Researcher: The target is an HxlR-type helix-turn-helix domain protein from Bacteroidota, and the binder is a 66-residue helical minibinder.

Target sequence: MAKLKENSTNSQNRRFFTSCDMTYAVQIIGGRWKILILSALGKEAKRYSQLKKVLPGITERMLTLQLREMEMDGIVHRTVYPEVPPRVEYTLADIGRELLPICAQLHLWGGRHRNAATVNARGTGSKPESQEAGDAIPSKPA

Starting binder: SNGDSEEEDEKKAHSTASLNLQLVAIEEQGDEAKARRAKKILDEAVESGSLKVMEAAMRELDRFLQ

Structure prediction before any mutation:
């Protein structure tokens, strides 16, 4: 049986009360995958397989759990069209779509901060081409 | 560990999110022709499955936001 990452203190906090609206919002969209799913849906409807394809690295179990939680929180709609065979699509609910421009602004802020930090750190010269095997991955961003 | 494949997948997923959020910001500017062009760039980059292509697209969409 695969060893699961320990269900740590984070699992114990899935439904705690908070009087802070910002902390509440972070609980709704927090975690590794929910912002990525929200971004991938955008203004479009996607089937489960389309979502999984654009989120490499997510397991089917995790994607299913995340979508269920987002549906229960009212951020995602799951729609079953009564065709033969039935077609199932996921979309952002209206309140979920309101998060898109908010997340876009956070993304732009993050970019500005990263660029300012990179500019302040310049002057160390280029790193040599990555011949080193010490880390599994060459450290040549961009 | 299984670093390279898992790290690359994570980077691709985050690059896809970045592209989608950049597109949202571009759409907020109200220029429909620009937004349509940005969406084409996004769609082609995501379909390519190439991290390098996605990262190049992210830089191109940043220029749409300048």
């Amino acid at each position: 049986m695969a060893k699961l990452k320990e269900n740590s203190t984070n699992s114990q906090n899935r439904r705690f009360f908070t009087s802070c609206d910002m902390t509440y919002a972070v609980q709704i969209i927090g975690g590794r995958w929910k912002i990525l799913i929200l971004s991938a849906l955008g203004k479009e409807a996607k089937r489960y397989s389309q979502l999984k394809k654009v989120l490499p690295g997510i397991t089917e179990r995790m994607l299913t759990l995340q979508l269920r939680e987002m549906e229960m929180d009212g951020i995602v709609h799951r729609t079953v069209y009564p065709e033969v065979p039935p077609r199932v699509e996921y979309t952002l609910a209206d309140i979920g779509r309101e998060l898109l421009p908010i997340c876009a602004q956070l993304h732009l802020w993050g970019g500005r901060h990263r660029n300012a930090a990179t500019v302040n750190a310049r002057g160390t010269g280029s790193k040599p081409e990555s011949q080193e095997a010490g880390d599994a991955i060459p450290s040549k961003p961009a | 560990s299984n670093g390279d494949s898992e790290e690359e997948d994570e980077k691709k997923a985050h690059s896809t999110a970045s592209l989608n959020l950049q597109l949202v910001a571009i759409e907020e500017q109200g220029d429909e022709a620009k937004a349509r062009r940005a969406k084409k760039i996004l769609d082609e980059a995501v379909e390519s499955g190439s991290l390098k292509v996605m990262e190049a697209a992210m830089r191109e969409l940043d220029r749409f936001l300048q």

Where do the two meet?

Modeller: The target's site combines a helix carrying I35, L36 and S39, a stretch from V54 to G57 that runs into a loop, and a helical surface from L100 to L108. It is largely nonpolar, with charges at R32, K43 and E44. The binder faces it mainly with helix 1. All structures and binding changes here are computed predictions, not experimental observations.

Researcher: Take E7→L + L21→V in helix 1. E7 has no steady target contact, while L21 rests against target S39, C103, A104 and H107. Is binding increased, decreased or unchanged?

Modeller: Predicted binding decreases, so the starting design remains the baseline. No reliable pose emerges, but valine may be too short to fill leucine's space. The two mutations' effects cannot be separated.

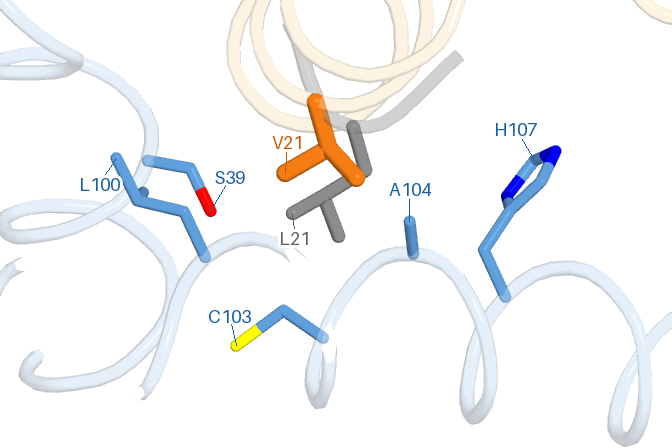
L21→V is shown with the old side chain gray, the new one orange, and target S39, L100, C103, A104 and H107 blue. Each close-up shows one of several predicted models, with close polar atoms joined by dashes; the text goes by what most predictions agree on, which may be fewer bonds.

Researcher: In helix 1, D4 has no lasting partner and A13 touches target L55. Should I expect D4→M + A13→W to boost binding?

Modeller: No, expect a decline. The binder cannot be placed with confidence, though tryptophan plausibly crowds a spot where alanine fits.

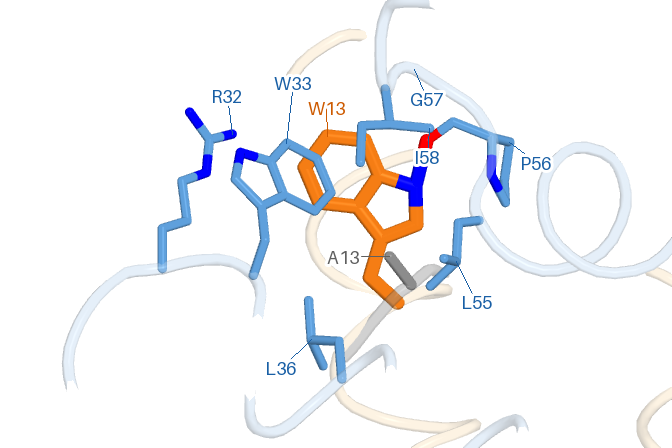
A13→W is shown among target residues including W33, L36, L55 and P56.

Researcher: K39 in binder helix 2 forms a salt bridge with target E44, and L65 in helix 3 grazes target L108. Is K39→R + L65→M tolerated without loss of affinity?

Modeller: No, predicted affinity falls. Arginine keeps the bridge and methionine settles against target L108, so the contacts do not explain the loss.

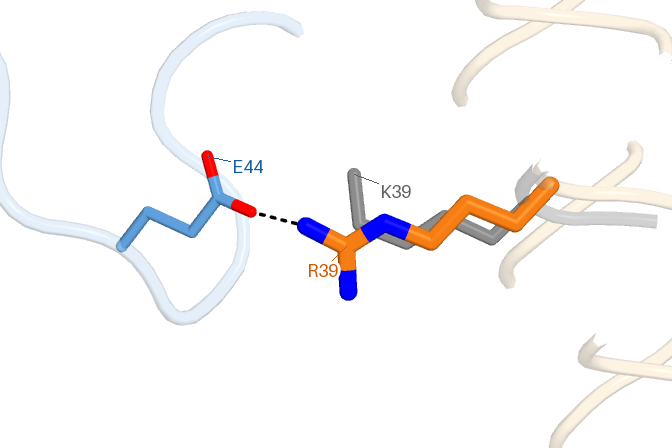
K39→R is shown with target E44.

Researcher: V46 in helix 2 only brushes target V54. Is the V46→A variant a poorer binder than the baseline?

Modeller: No, it is predicted to be equivalent, and is not carried forward. Alanine loses that faint contact, which apparently contributes little.

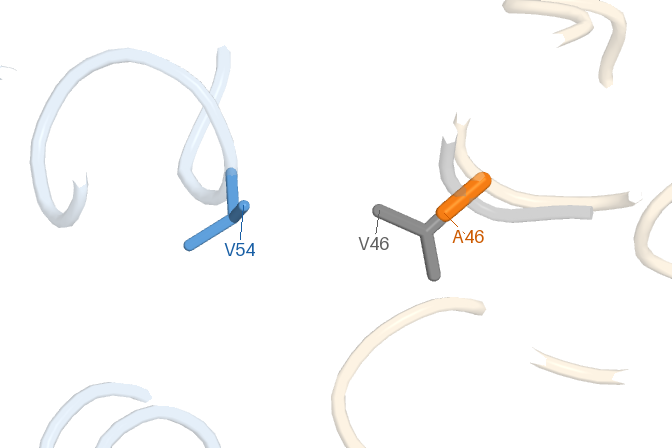
V46→A is shown with target V54.

Researcher: How would you classify D4→V + N20→Y? D4 has no steady partner, while N20 in helix 1 lies against target S39 and hydrogen-bonds to its backbone.

Modeller: Predicted binding increases, and this becomes the baseline. Y20 gives up the hydrogen bond but covers target S39 and A40. V4 makes no stable contact, so the ring's broader packing is a possible reason, though neither mutation is isolated here.

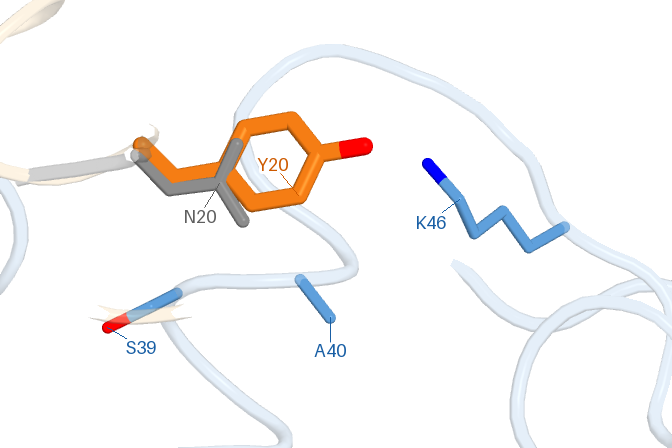
N20→Y is shown with target S39, A40 and K46.

Researcher: V24 in helix 1 sits against target L100 and A104, and L65 skims target L108. Should V24→W + L65→V strengthen binding?

Modeller: No, a decline is expected. W24 keeps both partners and adds target K43 and P101, while V65 loses contact. New interactions appear elsewhere, including a salt bridge from binder E28 to target K43, but binder L21 leaves target A104 and H107. The bulky indole may shift the helix at that residue's expense.

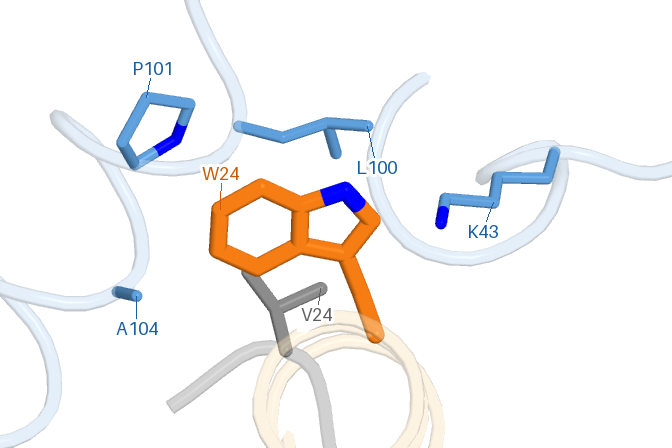
V24→W is shown with target K43, L100, P101 and A104.

Researcher: Early in helix 1, E10 makes a salt bridge with target R32, and K12 leans on target P56. Does affinity survive E10→Q + K12→W?

Modeller: No, some modelled affinity is lost. Q10 hardly reaches target R32, while W12 keeps target P56 and hydrogen-bonds to the backbone of target V54. Losing the charge pair may outweigh that new bond.

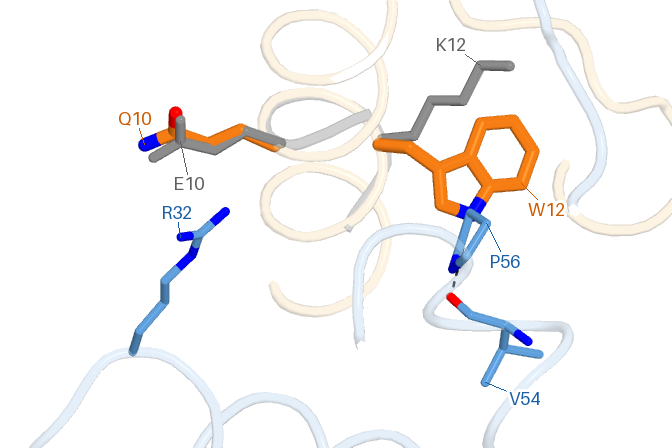
E10→Q + K12→W is shown with target R32, V54 and P56, the old binder overlaid on the new pose.

Researcher: A17, midway along helix 1, meets target L36, and V24 meets target L100 and A104. Is A17→T + V24→L a poorer binder than the baseline?

Modeller: Yes, far poorer in the prediction, with no dependable pose. Both side chains grow, so crowding could keep the helix from seating, but either mutation might be responsible.

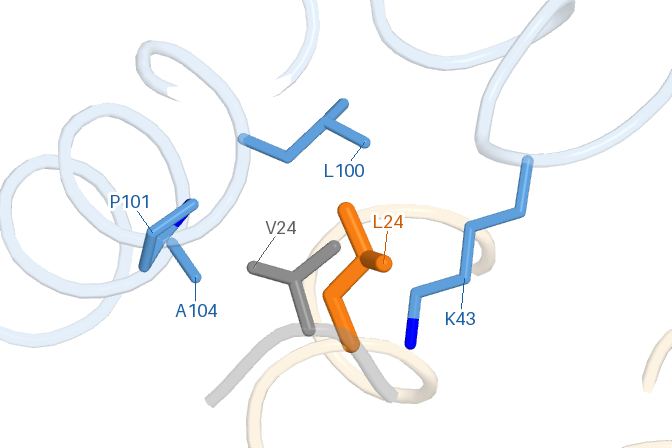
V24→L is shown with target K43, L100, P101 and A104.

Researcher: T16 in helix 1 contacts target V54, and L21 contacts target S39, C103, A104 and H107. Does T16→I + L21→Y raise binding, lower it or leave it unchanged?

Modeller: It raises predicted binding and becomes the baseline. I16 spans target V54 and P56. Y21 keeps leucine's partners, reaches target I35 and hydrogen-bonds to its backbone. Binder A13 and V46 lose target L55 and V54, respectively. Fuller nonpolar packing at either or both mutated sites probably outweighs those losses.

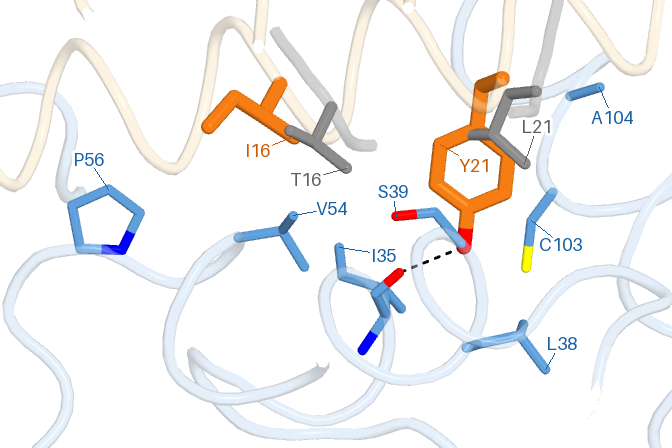
T16→I + L21→Y is shown with target I35, L38, S39, V54, P56, C103 and A104.

Researcher: V4 has no steady contact with the target. Should I expect a boost from restoring aspartate with V4→D?

Modeller: No, expect no change, and the baseline keeps V4. Aspartate finds no partner either, suggesting this position matters little.

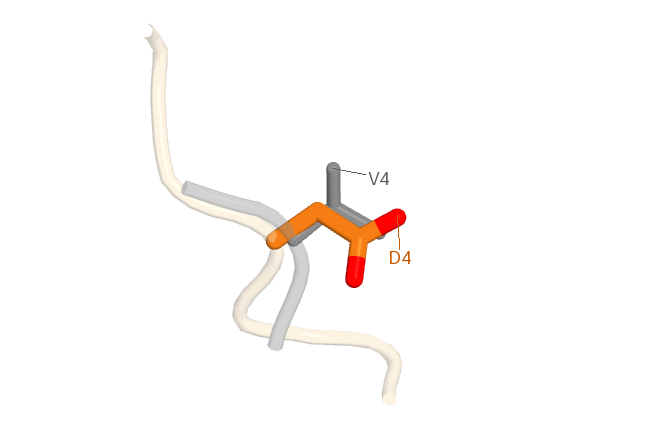
V4→D is shown with no target residue near enough to draw.

Researcher: Y20 lies across target S39 and A40. Is the reversion Y20→N tolerated without losing affinity?

Modeller: Yes, predicted affinity even improves, making this the baseline. N20 again touches target S39 and bonds to its backbone. Tyrosine was part of an earlier gain, so the preference may depend on its neighbours: with I16 and Y21 present, the smaller hydrogen-bonding residue seems to fit better.

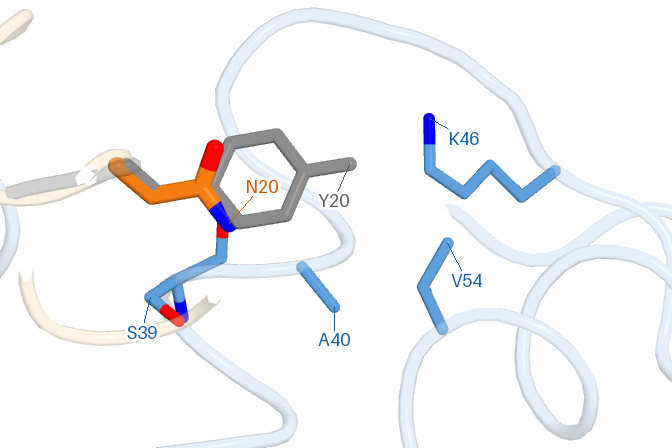
Y20→N is shown with target S39, A40, K46 and V54.

Researcher: Q22 in helix 1 just reaches target H107, as L65 does target L108. Does Q22→M + L65→K bind more poorly than the baseline?

Modeller: Yes, it is modelled as poorer. M22 and K65 each engage those same partners more fully, so the contacts leave the decline unexplained.

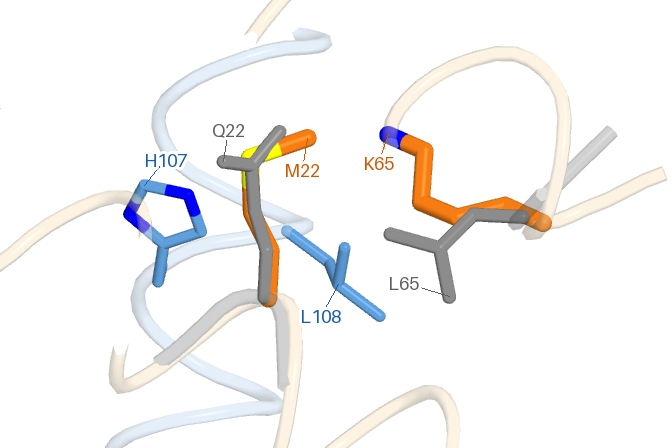
Q22→M + L65→K is shown with target H107 and L108.

Researcher: Y21 bonds to the backbone of target I35 and nestles among target I35, S39, C103, A104 and H107. How would you classify Y21→S?

Modeller: Predicted binding decreases greatly. Serine retains only target H107. Binder Q22 gains packing there too, but binder H14 loses target L36. As a lone mutation, this suggests that filling the space between the target's helices is central to the interface.

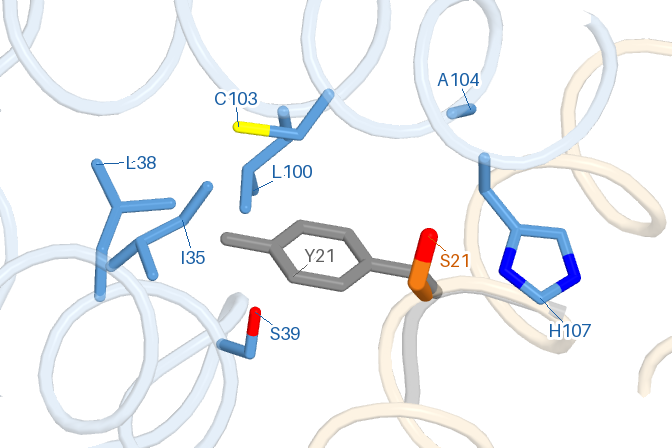
Y21→S is shown among target residues including I35, S39, C103, A104 and H107.

Researcher: A17 rests on target L36, and its neighbour S18 grazes target H107. Is a boost likely from A17→S + S18→Y?

Modeller: No, expect a steep decline. S17 only skims target L36 and S39, Y18 lies against target H107, and binder A25 loses target L108. A hydroxyl may suit the leucine surface poorly, or the new ring may displace the helix.

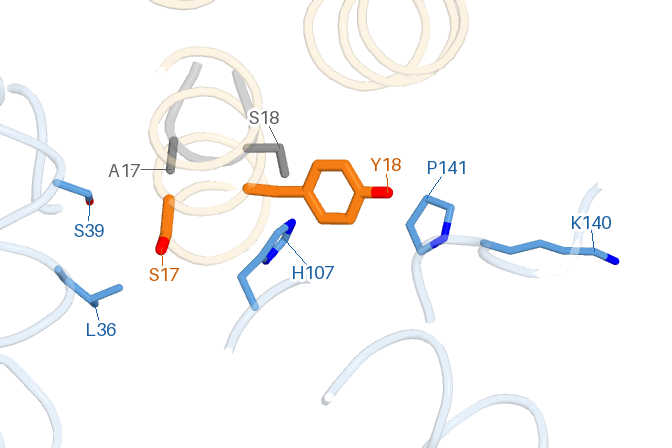
A17→S + S18→Y is shown among target residues including L36, S39 and H107.

Researcher: A13 now sits against target P56. Is A13→Y tolerated with affinity intact?

Modeller: No, computed affinity drops. Y13 hydrogen-bonds to target R32 and touches target W33, L36, L55 and P56, but binder K12 and I16 both lose that proline. The ring seems to gain its contacts by displacing its neighbours.

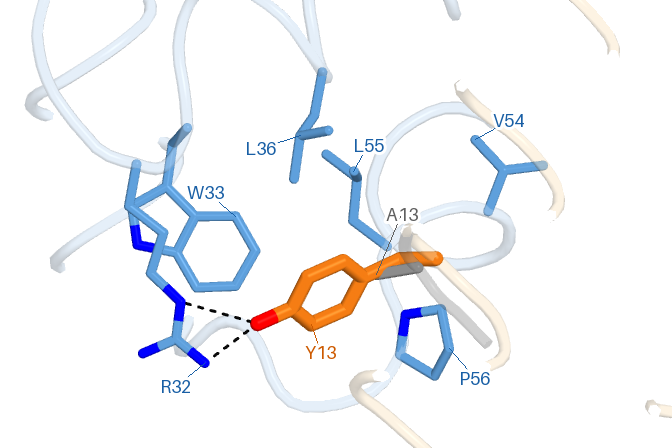
A13→Y is shown with target R32, W33, L36, V54, L55 and P56.

Researcher: D9 in helix 1 lies along target P56 and G57, and A17 on target L36. Is D9→K + A17→L a weaker binder than the baseline?

Modeller: Yes, it is predicted to be much weaker. K9 merely brushes target G57. L17 reaches target I35 and L36, but binder H14 loses the latter. Leucine may prop the helix away, although the charge reversal could also contribute.

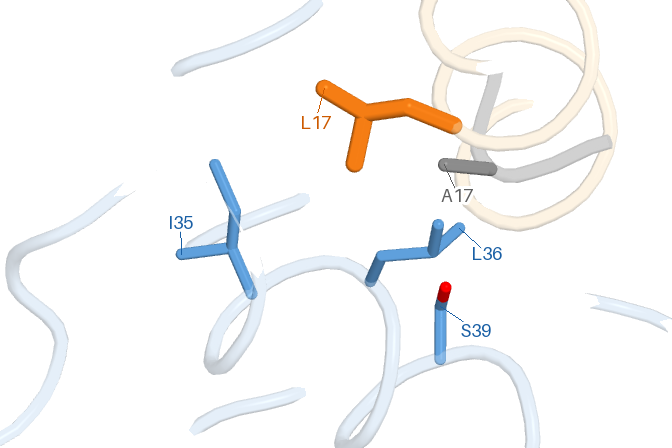
A17→L is shown with target I35, L36 and S39.

Researcher: N20 bonds to the backbone of target S39, and V24 touches target L100 and A104. Does binding rise, fall or hold with N20→W + V24→Y?

Modeller: It falls sharply in the prediction. W20 touches target S39 without the hydrogen bond. Y24 bonds to that backbone instead, keeping target L100 but not A104. Binder D9 and I16 lose target G57 and P56, respectively, so the two rings may lever the helix off the loop.

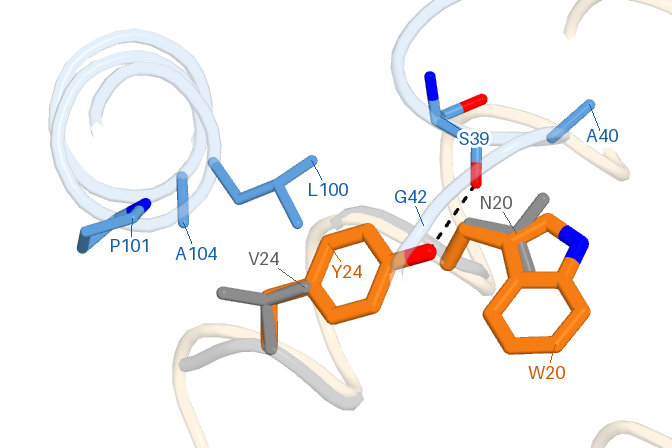
N20→W + V24→Y is shown among target residues including S39, A40, L100 and A104.

Researcher: D9 contacts target P56 and G57, while Y21 sits between the target's helices, bonded to the backbone of I35. Should D9→L + Y21→F boost binding?

Modeller: No, expect no change, so the baseline stays. L9 keeps both loop contacts. F21 lacks the hydrogen bond but preserves the packing and adds target L38. The ring probably matters more than the hydroxyl, unless the two mutations offset each other.

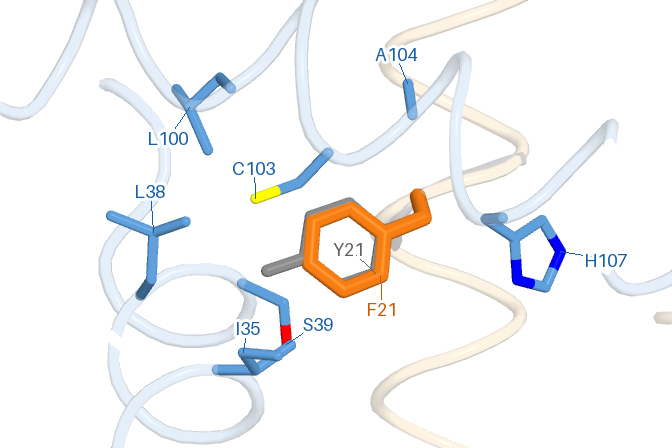
Y21→F is shown among target residues including I35, L38, S39, C103 and H107.

Researcher: From those same loop and helix contacts, is D9→V + Y21→T tolerated without loss of affinity?

Modeller: No, a large loss is predicted, and there is no trustworthy pose. Threonine probably leaves the ring's space unfilled, as serine appears to, though V9 may share the responsibility.

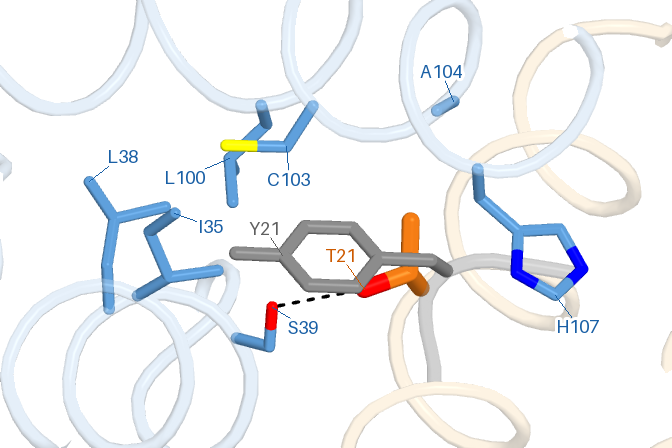
Y21→T is shown among target residues including I35, S39, C103, A104 and H107.

Researcher: Which design ranks best overall?

Modeller: The one carrying D4→V + T16→I + L21→Y, with N20 restored. It is predicted to bind far better than the start, with a confidently modelled interface.

Final binder: SNGVSEEEDEKKAHSIASLNYQLVAIEEQGDEAKARRAKKILDEAVESGSLKVMEAAMRELDRFLQ

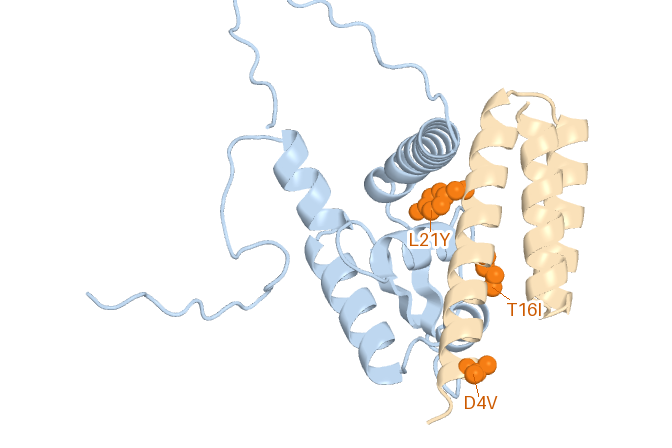
The final complex is shown with the target pale blue, the binder pale orange and the side chains that differ from the start as orange spheres.

Researcher: What does this target want from a binder?

Modeller: The predictions favor one closely seated helix with an aromatic residue at position 21, tyrosine or apparently phenylalanine, among target I35, S39, C103, A104 and H107. Alongside it they favor nonpolar I16 against target V54 and P56, though its separate contribution is unknown. In that setting, N20 bonded to the backbone of target S39 is preferred over tyrosine.

Compact residues are favored nearby: A13 at target P56, A17 at target L36, and V24 at target L100 and A104. Binder D9 and K12 also cover the proline's loop, while H14, A25 and E28 touch target L36, L108 and P101, respectively, and binder E27 forms a salt bridge with target K43.

The predictions argue against small residues at binder position 21 and against enlarging 13, 17 or 24, although much of that evidence comes from paired mutations. Extra contacts alone are a poor guide, because a larger side chain can gain partners while its neighbours lose theirs.